The target is an AbiTii domain-containing protein from Alphaproteobacteria.

Target sequence: MSLLDDIIKAITETDEKTSSILRKCLVLAYQLKNDTLKAWVSKELNGYDRDEPDLPDFRRVGAPARGLFIGAFQQINDQPIPSALLKPEHQHFAETAMLTQPLVAYEAQDPTKNASIPWPANLVILYQSTFFDGDMAGTPRTFAGLDCRRGSYPHADFRT

Starting binder: MNAADLLEHLSTRQYRPLMRLLGKPLAPELDEEGAALFREFFEEVDEDEDMSDEEFKEKMRAFAEKLREALER

Computed backbone of the complex, before any changes:
């Protein structure tokens, strides 16, 4: 009872971090022997594997890809990278961001910084010759931003 | 979007599965008033498919206040 009251009180506090609330929920899950709640809260607190098949839909956000491209005599900032340039198996790198980190990692970030995820190095190398016929070196990033599509939520939320 | 916007996105959406997972194990710990509050909250949230993040947080906090009052009786 007192732990439940603490959780509900924490939910009503505007300055309470969600990670603190989830830690209380984890203790409650152990007290209630609720394996489903325990497993989910643990993943949210500790993070998901990079290739997690059960990544919750809300951790998959619509996200365009953009790059910094540097050539011999010019630099192009924030150049959009259309998903159509990528093979089908890679198009998600220009369409979605997978948020797999522990919640505290996101809480610790500079709040004013753009939220983005760099492409894996092997993906960058694979597509290097595609960027401006190989004339410019690219540093692609996937930007976790609903604003790129007028703030739309990922399509998966509309399936159900 | 900046990191603050991303954190707000995550925190808002984490509460939906959290509240669903709390409702089932809390039923034995709640009286009928508390159980009805959970049902009312989820009915309202599930019926509004266009609910904004700000509206969801407002409704969640209002629900939490009602539940807290019911538990204190």
């Amino acid at each position: 009872m007192s732990l439940l009251d603490d959780i509900i009180k924490a939910i009503t506090e505007t300055d309470e971090k969600t990670s603190s609330i989830l830690r209380k929920c984890l203790v409650l899950a152990y007290q209630l022997k609720n394996d489903t709640l325990k497993a989910w809260v643990s993943k949210e607190l500790n993070g998901y594997d990079r290739d997690e098949p059960d990544l919750p839909d809300f951790r998959r956000v619509g996200a365009p890809a953009r790059g910094l491209f540097i050539g011999a005599f010019q630099q192009i900032n924030d150049q959009p990278i259309p998903s159509a340039l990528l093979k089908p198996e890679h198009q998600h790198f220009a369409e979605t961001a997978m948020l797999t980190q522990p919640l505290v990692a996101y809480e610790a970030q500079d709040p004013t910084k753009n939220a983005s995820i760099p492409w894996p190095a092997n993906l960058v190398i694979l597509y290097q010759s595609t960027f401006f016929d190989g004339d410019m070196a690219g540093t692609p990033r996937t930007f976790a931003g609903l604003d790129c599509r007028r703030g739309s939520y990922p399509h998966a939320d509309f399936r159900t | 979007m900046n990191a603050a916007d991303l954190l707000e996105h995550l925190s808002t959406r984490q509460y939906r599965p959290l509240m669903r997972l709390l409702g089932k194990p809390l039923a034995p710990e709640l009286d009928e008033e508390g159980a009805a509050l959970f049902r009312e909250f989820f009915e309202e949230v599930d019926e509004d498919e266009d609910m904004s993040d700000e509206e969801f947080k407002e409704k969640m906090r209002a629900f939490a206040e009602k539940l807290r009052e019911a538990l204190e009786r």

All structures and binding effects described here come from computational prediction, not from experiment.

## Variant 1

Following R13Y+Y15V, the complex shows impaired predicted binding. Both positions lie in the binder's first helix. Y13 keeps the arginine's contact with target F58 and also reaches R150. Binder Y15 rests against target I21, whereas the smaller valine only grazes I11. Losing the ring's nonpolar surface may be the cost, though the two mutations cannot be separated.

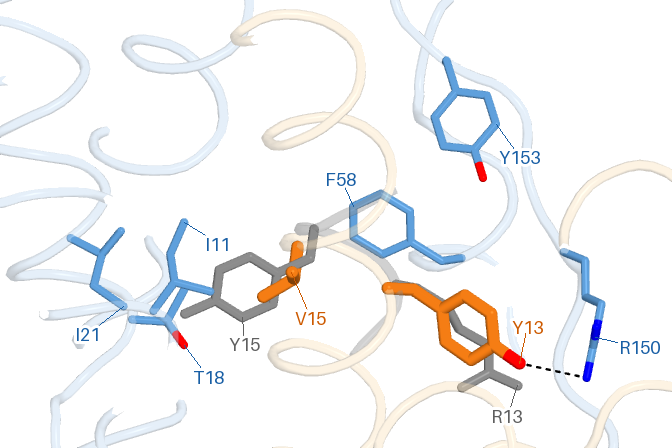
R13Y+Y15V near target I11, I21, F58 and R150, with old side chains in gray, new ones in orange and target residues in blue. Throughout, dashed lines are the polar contacts of just the one model drawn; only those that persist from model to model count as bonds in the text.

## Variant 2

The binder with L7M is a weaker predicted hit than the best design so far, still the starting sequence. L7, in the first helix, lies against target Y106 and E107. The methionine version yields no reliable bound structure, so there are no new contacts to explain the decline.

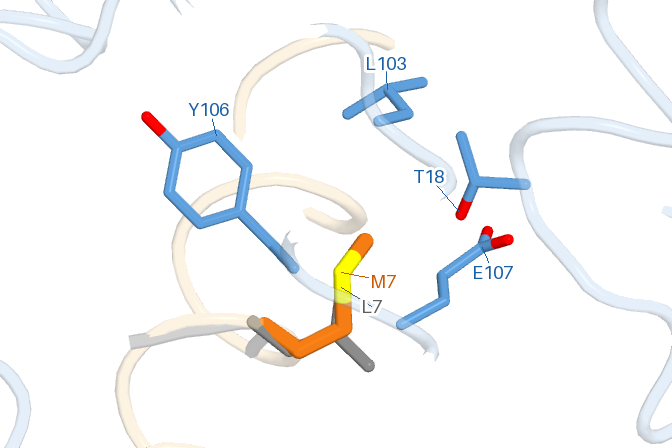
L7M with target L103, Y106 and E107.

## Variant 3

L22Y+L26K modifies the end of the binder's first helix, and predicted affinity falls sharply. Binder L22 lightly brushes target L28 and L37, and binder L26 meets target L4. A bulky polar ring and a charge could each be unwelcome among these leucines, but the variant cannot be placed confidently on the target, so this remains a guess.

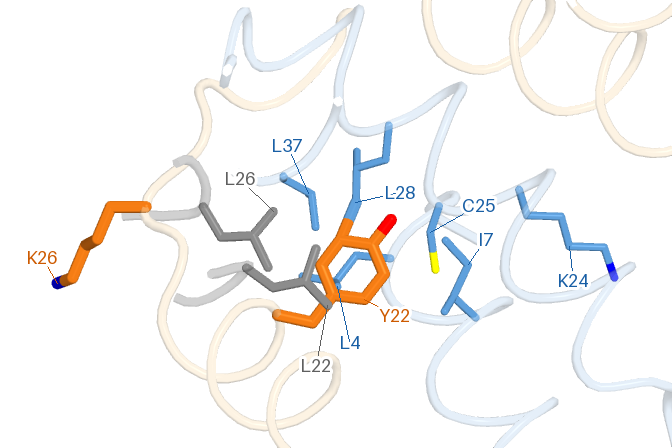
L22Y+L26K with target L4, L28 and L37.

## Variant 4

After Y15F, modelled binding is essentially unchanged. Phenylalanine keeps the tyrosine's contact with target I21 and also touches I11 and T18. The hydroxyl appears dispensable in this design when the ring remains to cover the largely nonpolar patch. With no clear gain, Y15 stays.

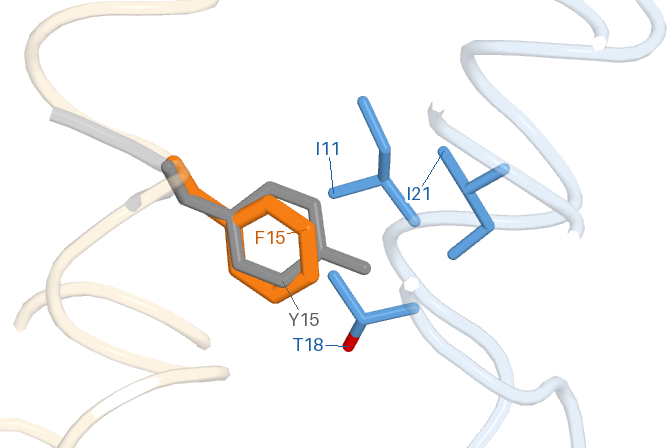
Y15F with target I11, T18 and I21.

## Variant 5

The binder with L18M+M60L is predicted to be a comparable hit to the best design so far. M18 retains the leucine's contacts with target C25 and W40 and trades target L22 for I7. In the binder's third helix, L60 keeps the methionine's contact with target I11 and adds I8 and T12. Both swaps preserve hydrophobic character and approximate size, which probably explains the tolerance. Neither is kept.

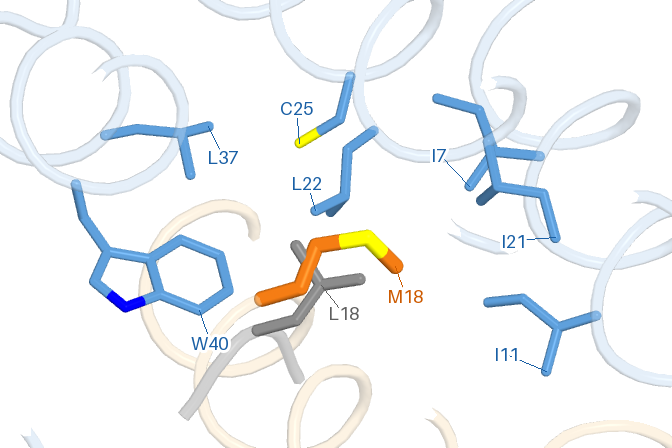
L18M with target I7, L22, C25 and W40.

## Variant 6

With M1S+P17K, the binder's predicted affinity rises. At the N-terminus, serine still touches target G145 and L146 but gives up the methionine's contact with A144 and its backbone hydrogen bond to A115. K17 lies against target W40, as the proline did. Nearby, binder Q14 gains packing against target W40 and E44, and binder Y15 forms a hydrogen bond to target T18.

Replacing proline restores a backbone NH within the first helix, which may let it settle better, although neither mutation is tested alone. Both are carried forward.

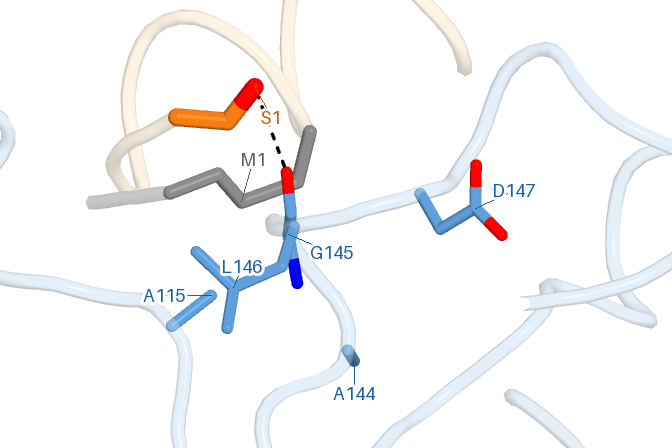
M1S with target A115, A144, G145 and L146.

## Variant 7

Following L10Y+L22I, modelled binding is severely impaired. Binder L10 sits among target F58, L99 and Y106. Tyrosine keeps F58 but leaves the other two, touching L103 and hydrogen bonding to E44 and R59. Binder I22 meets target L4 and L28 instead of L37, and binder A3 and A4 lose hold of target P111.

The larger, more polar tyrosine may displace the start of the helix, though L22I could also contribute. The new hydrogen bonds evidently do not make up for the losses.

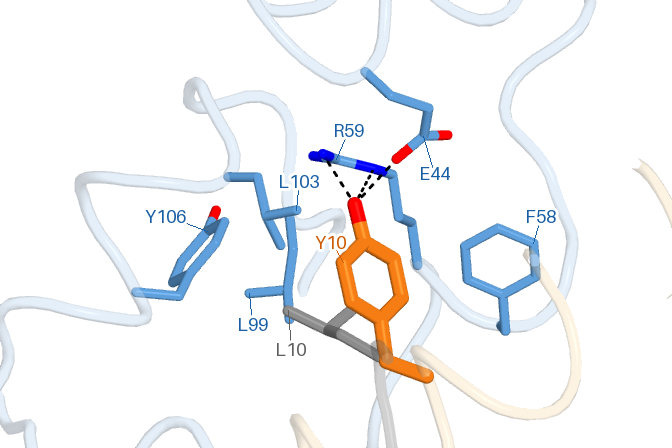
L10Y with target E44, F58, R59, L99 and Y106.

## Variant 8

The binder carrying K17L is about level with the best design so far in predicted binding. Leucine lies against target W40, as the lysine's aliphatic stem does, and also reaches F58. The extra nonpolar contact brings no clear benefit, and K17 stays.

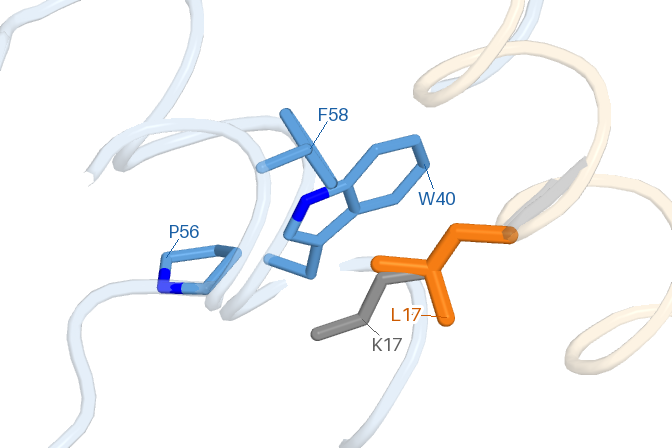
K17L with target W40, P56 and F58.

## Variant 9

L7M+M60A raises the binder's predicted affinity. M7 keeps the leucine's contacts with target Y106 and E107 and extends to L103. Binder M60 rests on target I8 and I11, while alanine only skims I8 and T12. Elsewhere in the binder, L18 gains contact with target L37, M19 with target I8, and E49 with target R149.

A smaller residue at 60 may let the helices seat differently. L7M alone was unfavorable in variant 2, so its effect may depend on M60A or on the intervening M1S+P17K, or M60A may supply the gain. Both mutations are kept.

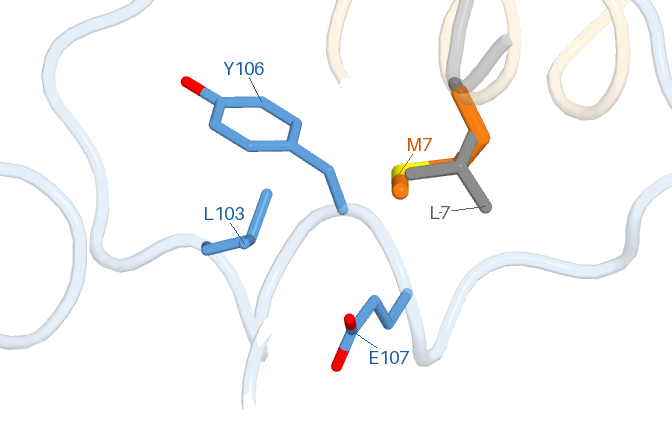
L7M with target L103, Y106 and E107.

## Variant 10

After Q14T, the complex shows much weaker predicted binding. From the middle of the first helix, Q14 touches target W40, F58 and L103 and hydrogen bonds to E44. Threonine retains only W40 of these, meeting target T18 and L22 instead. It is probably too short to deliver a polar group to E44 while covering the surrounding hydrophobic residues. Binder M7 and L18 also lose their respective contacts with target L103 and L37.

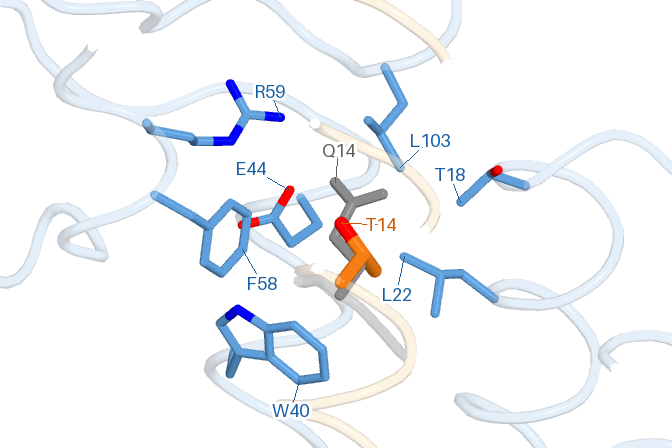
Q14T with target T18, W40, E44, F58 and L103.

## Variant 11

The binder with L18P is a far weaker predicted hit than the best design so far. L18 nestles against target C25, L37 and W40, and the proline version has no dependable bound model. Since methionine was tolerated here, the likely problem is that proline both shortens the hydrophobic side chain and disrupts the helix's backbone hydrogen bonding.

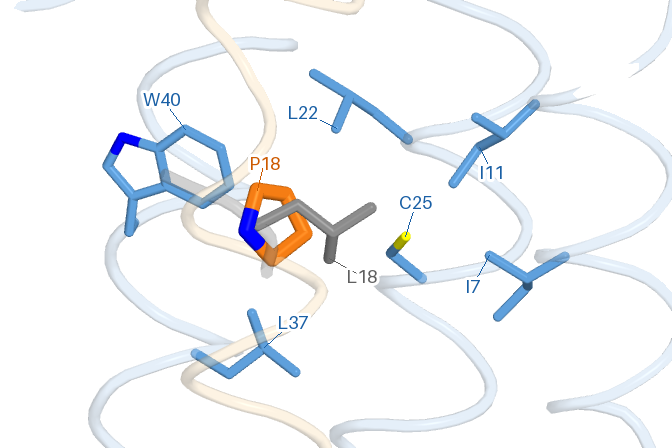
L18P with target C25, L37 and W40.

## Variant 12

K17L is applied to the design that now carries L7M+M60A, and predicted affinity drops steeply. Both lysine and leucine touch target W40, with no added F58 contact this time. Farther away, binder E49, K57 and L71 lose target R149, T12 and L32, respectively, while other contacts form, including binder F63 with target I8. The local contacts do not explain the size of the drop. Because the same mutation was neutral in variant 8, its effect seems to depend on the surrounding sequence.

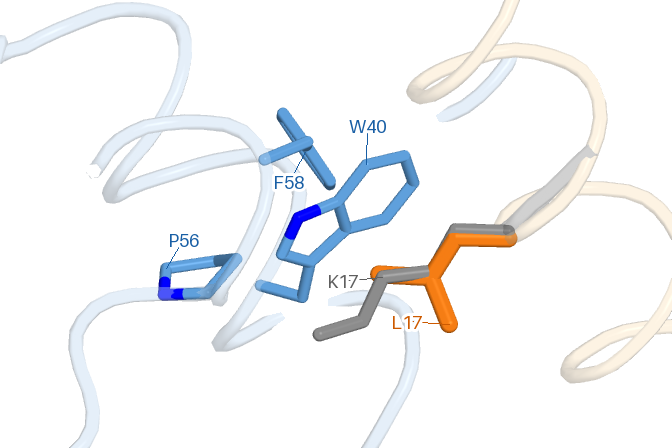
K17L with target W40, P56 and F58.

## Variant 13

Following R61Q, computed binding is strongly impaired. Arginine and glutamine at this third-helix position both touch target T12, so the direct contact offers little explanation. The losses lie in the binder's first helix: L18 and L22 leave target L37, and L21 loses its backbone hydrogen bond to target N34. The arginine's length or charge may indirectly help position the binder.

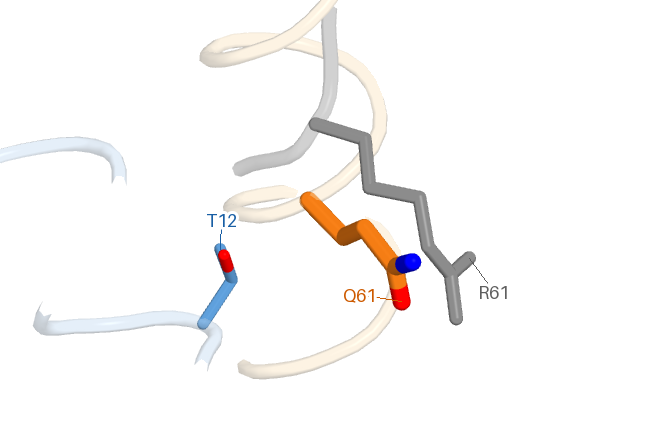
R61Q with target T12, with the old binder superimposed on the new pose.

## Variant 14

The binder with Y15I+R68Y is predicted to be a much weaker hit than the best design so far. Y15 covers target I11, T18 and I21 and hydrogen bonds to T18, whereas isoleucine makes only glancing contact with I11 and T18. In the third helix, R68 forms a salt bridge with target D5. Neutral Y68 touches target M1 and D5 but cannot replace that charge pairing, and the binder shifts on the target.

Either loss could matter. Taken with variants 1 and 4, the result suggests a preference for an aromatic ring at 15.

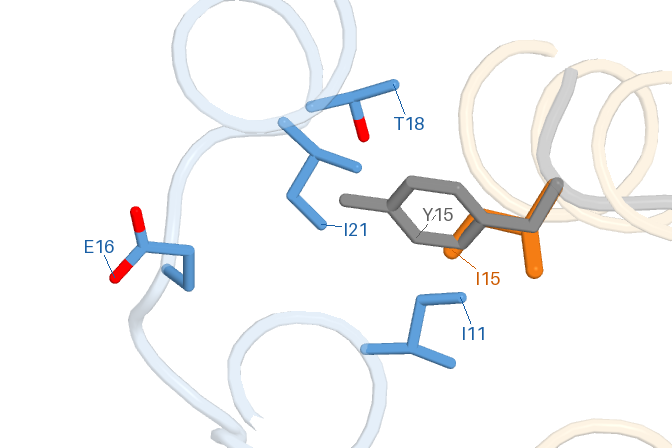
Y15I with target I11, T18 and I21.

## Variant 15

With H9Y+L21F in the first helix, predicted affinity falls substantially. Y9 preserves the histidine's hydrogen bond to the target F58 backbone and its contacts with F58 and C148, adding V61 and R149. F21 keeps target L37 and W40 and adds T36, but loses the leucine's backbone hydrogen bond to N34. Binder L18 and L22 also leave target L37.

Even a new salt bridge from binder E8 to target R149 does not compensate. The larger rings may pry the helix from its seat, though their separate effects are unknown.

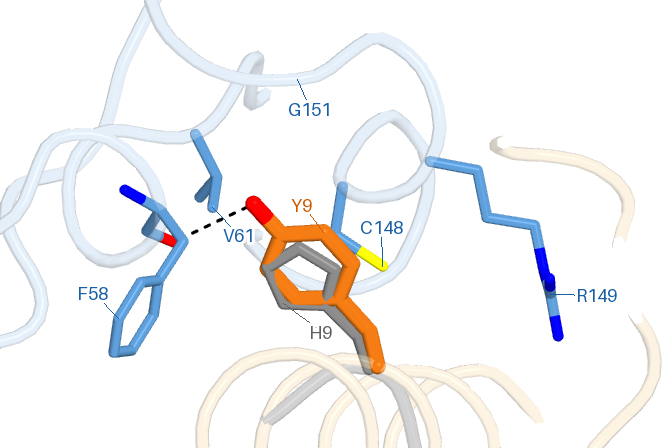
H9Y with target F58, V61, C148 and R149.

## Variant 16

After N2S, the complex shows improved predicted binding. Both residues only brush the target loop from P111 to A115, and serine no longer touches T112. Neighboring binder S1 gains a backbone hydrogen bond to target A115, while binder H9 and E49 lose target C148 and R149, respectively. The smaller side chain may let the N-terminal backbone lie closer to the loop. N2S is kept.

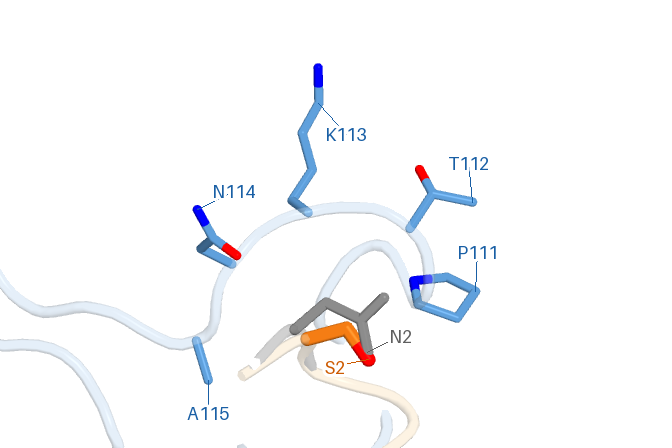
N2S with target P111, T112, K113, N114 and A115.

## The resulting design

The best design overall carries M1S+N2S+L7M+P17K+M60A. It is predicted to bind far better than the starting binder, with a confidently modelled interface.

Final sequence: SSAADLMEHLSTRQYRKLMRLLGKPLAPELDEEGAALFREFFEEVDEDEDMSDEEFKEKARAFAEKLREALER

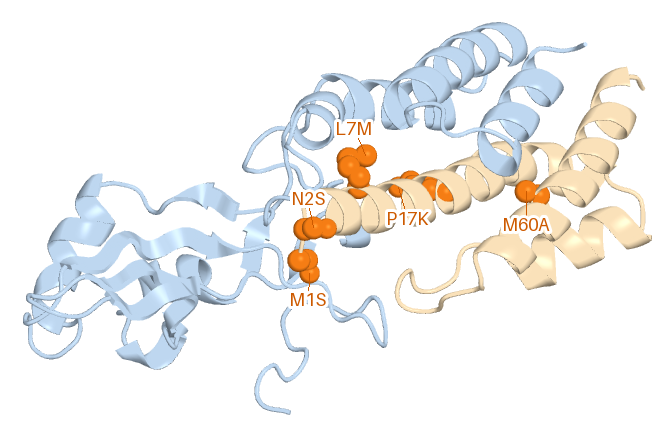
The whole final complex, with the target in pale blue, the binder in pale orange and side chains that differ from the start as orange spheres.

## What this target wants

The predictions favor a continuous first helix with a mostly hydrophobic binding face. Binder L6, M7 and L10 cover the region around target L99, L103 and Y106, while binder L18, L21 and L22 gather around target L37, with L18 and L21 also meeting W40. Medium-sized aliphatic side chains appear to suit these sites. Between them, binder position 14 favors glutamine, long enough to lie along target W40 and F58 and hydrogen bond to E44. An aromatic ring seems preferable at binder position 15, against target I11, T18 and I21, and lysine is the best-supported choice at 17.

At the binder's N-terminus, the models favor small residues, with backbone hydrogen bonds to target P111, K113, A115 and A144. In the third helix, they favor keeping R61 against target T12 and R68 paired with target D5, while alanine suffices at 60.

The clearest single changes to avoid are proline at binder position 18, threonine at 14, glutamine at 61 and, alongside L7M+M60A, leucine at 17. Aromatic replacements at 9, 10, 21, 22 and 68 also warrant caution, although each was tested only with another mutation. Added contacts alone do not ensure better predicted binding, and several of the largest declines coincide with the first helix losing its hold on target L37.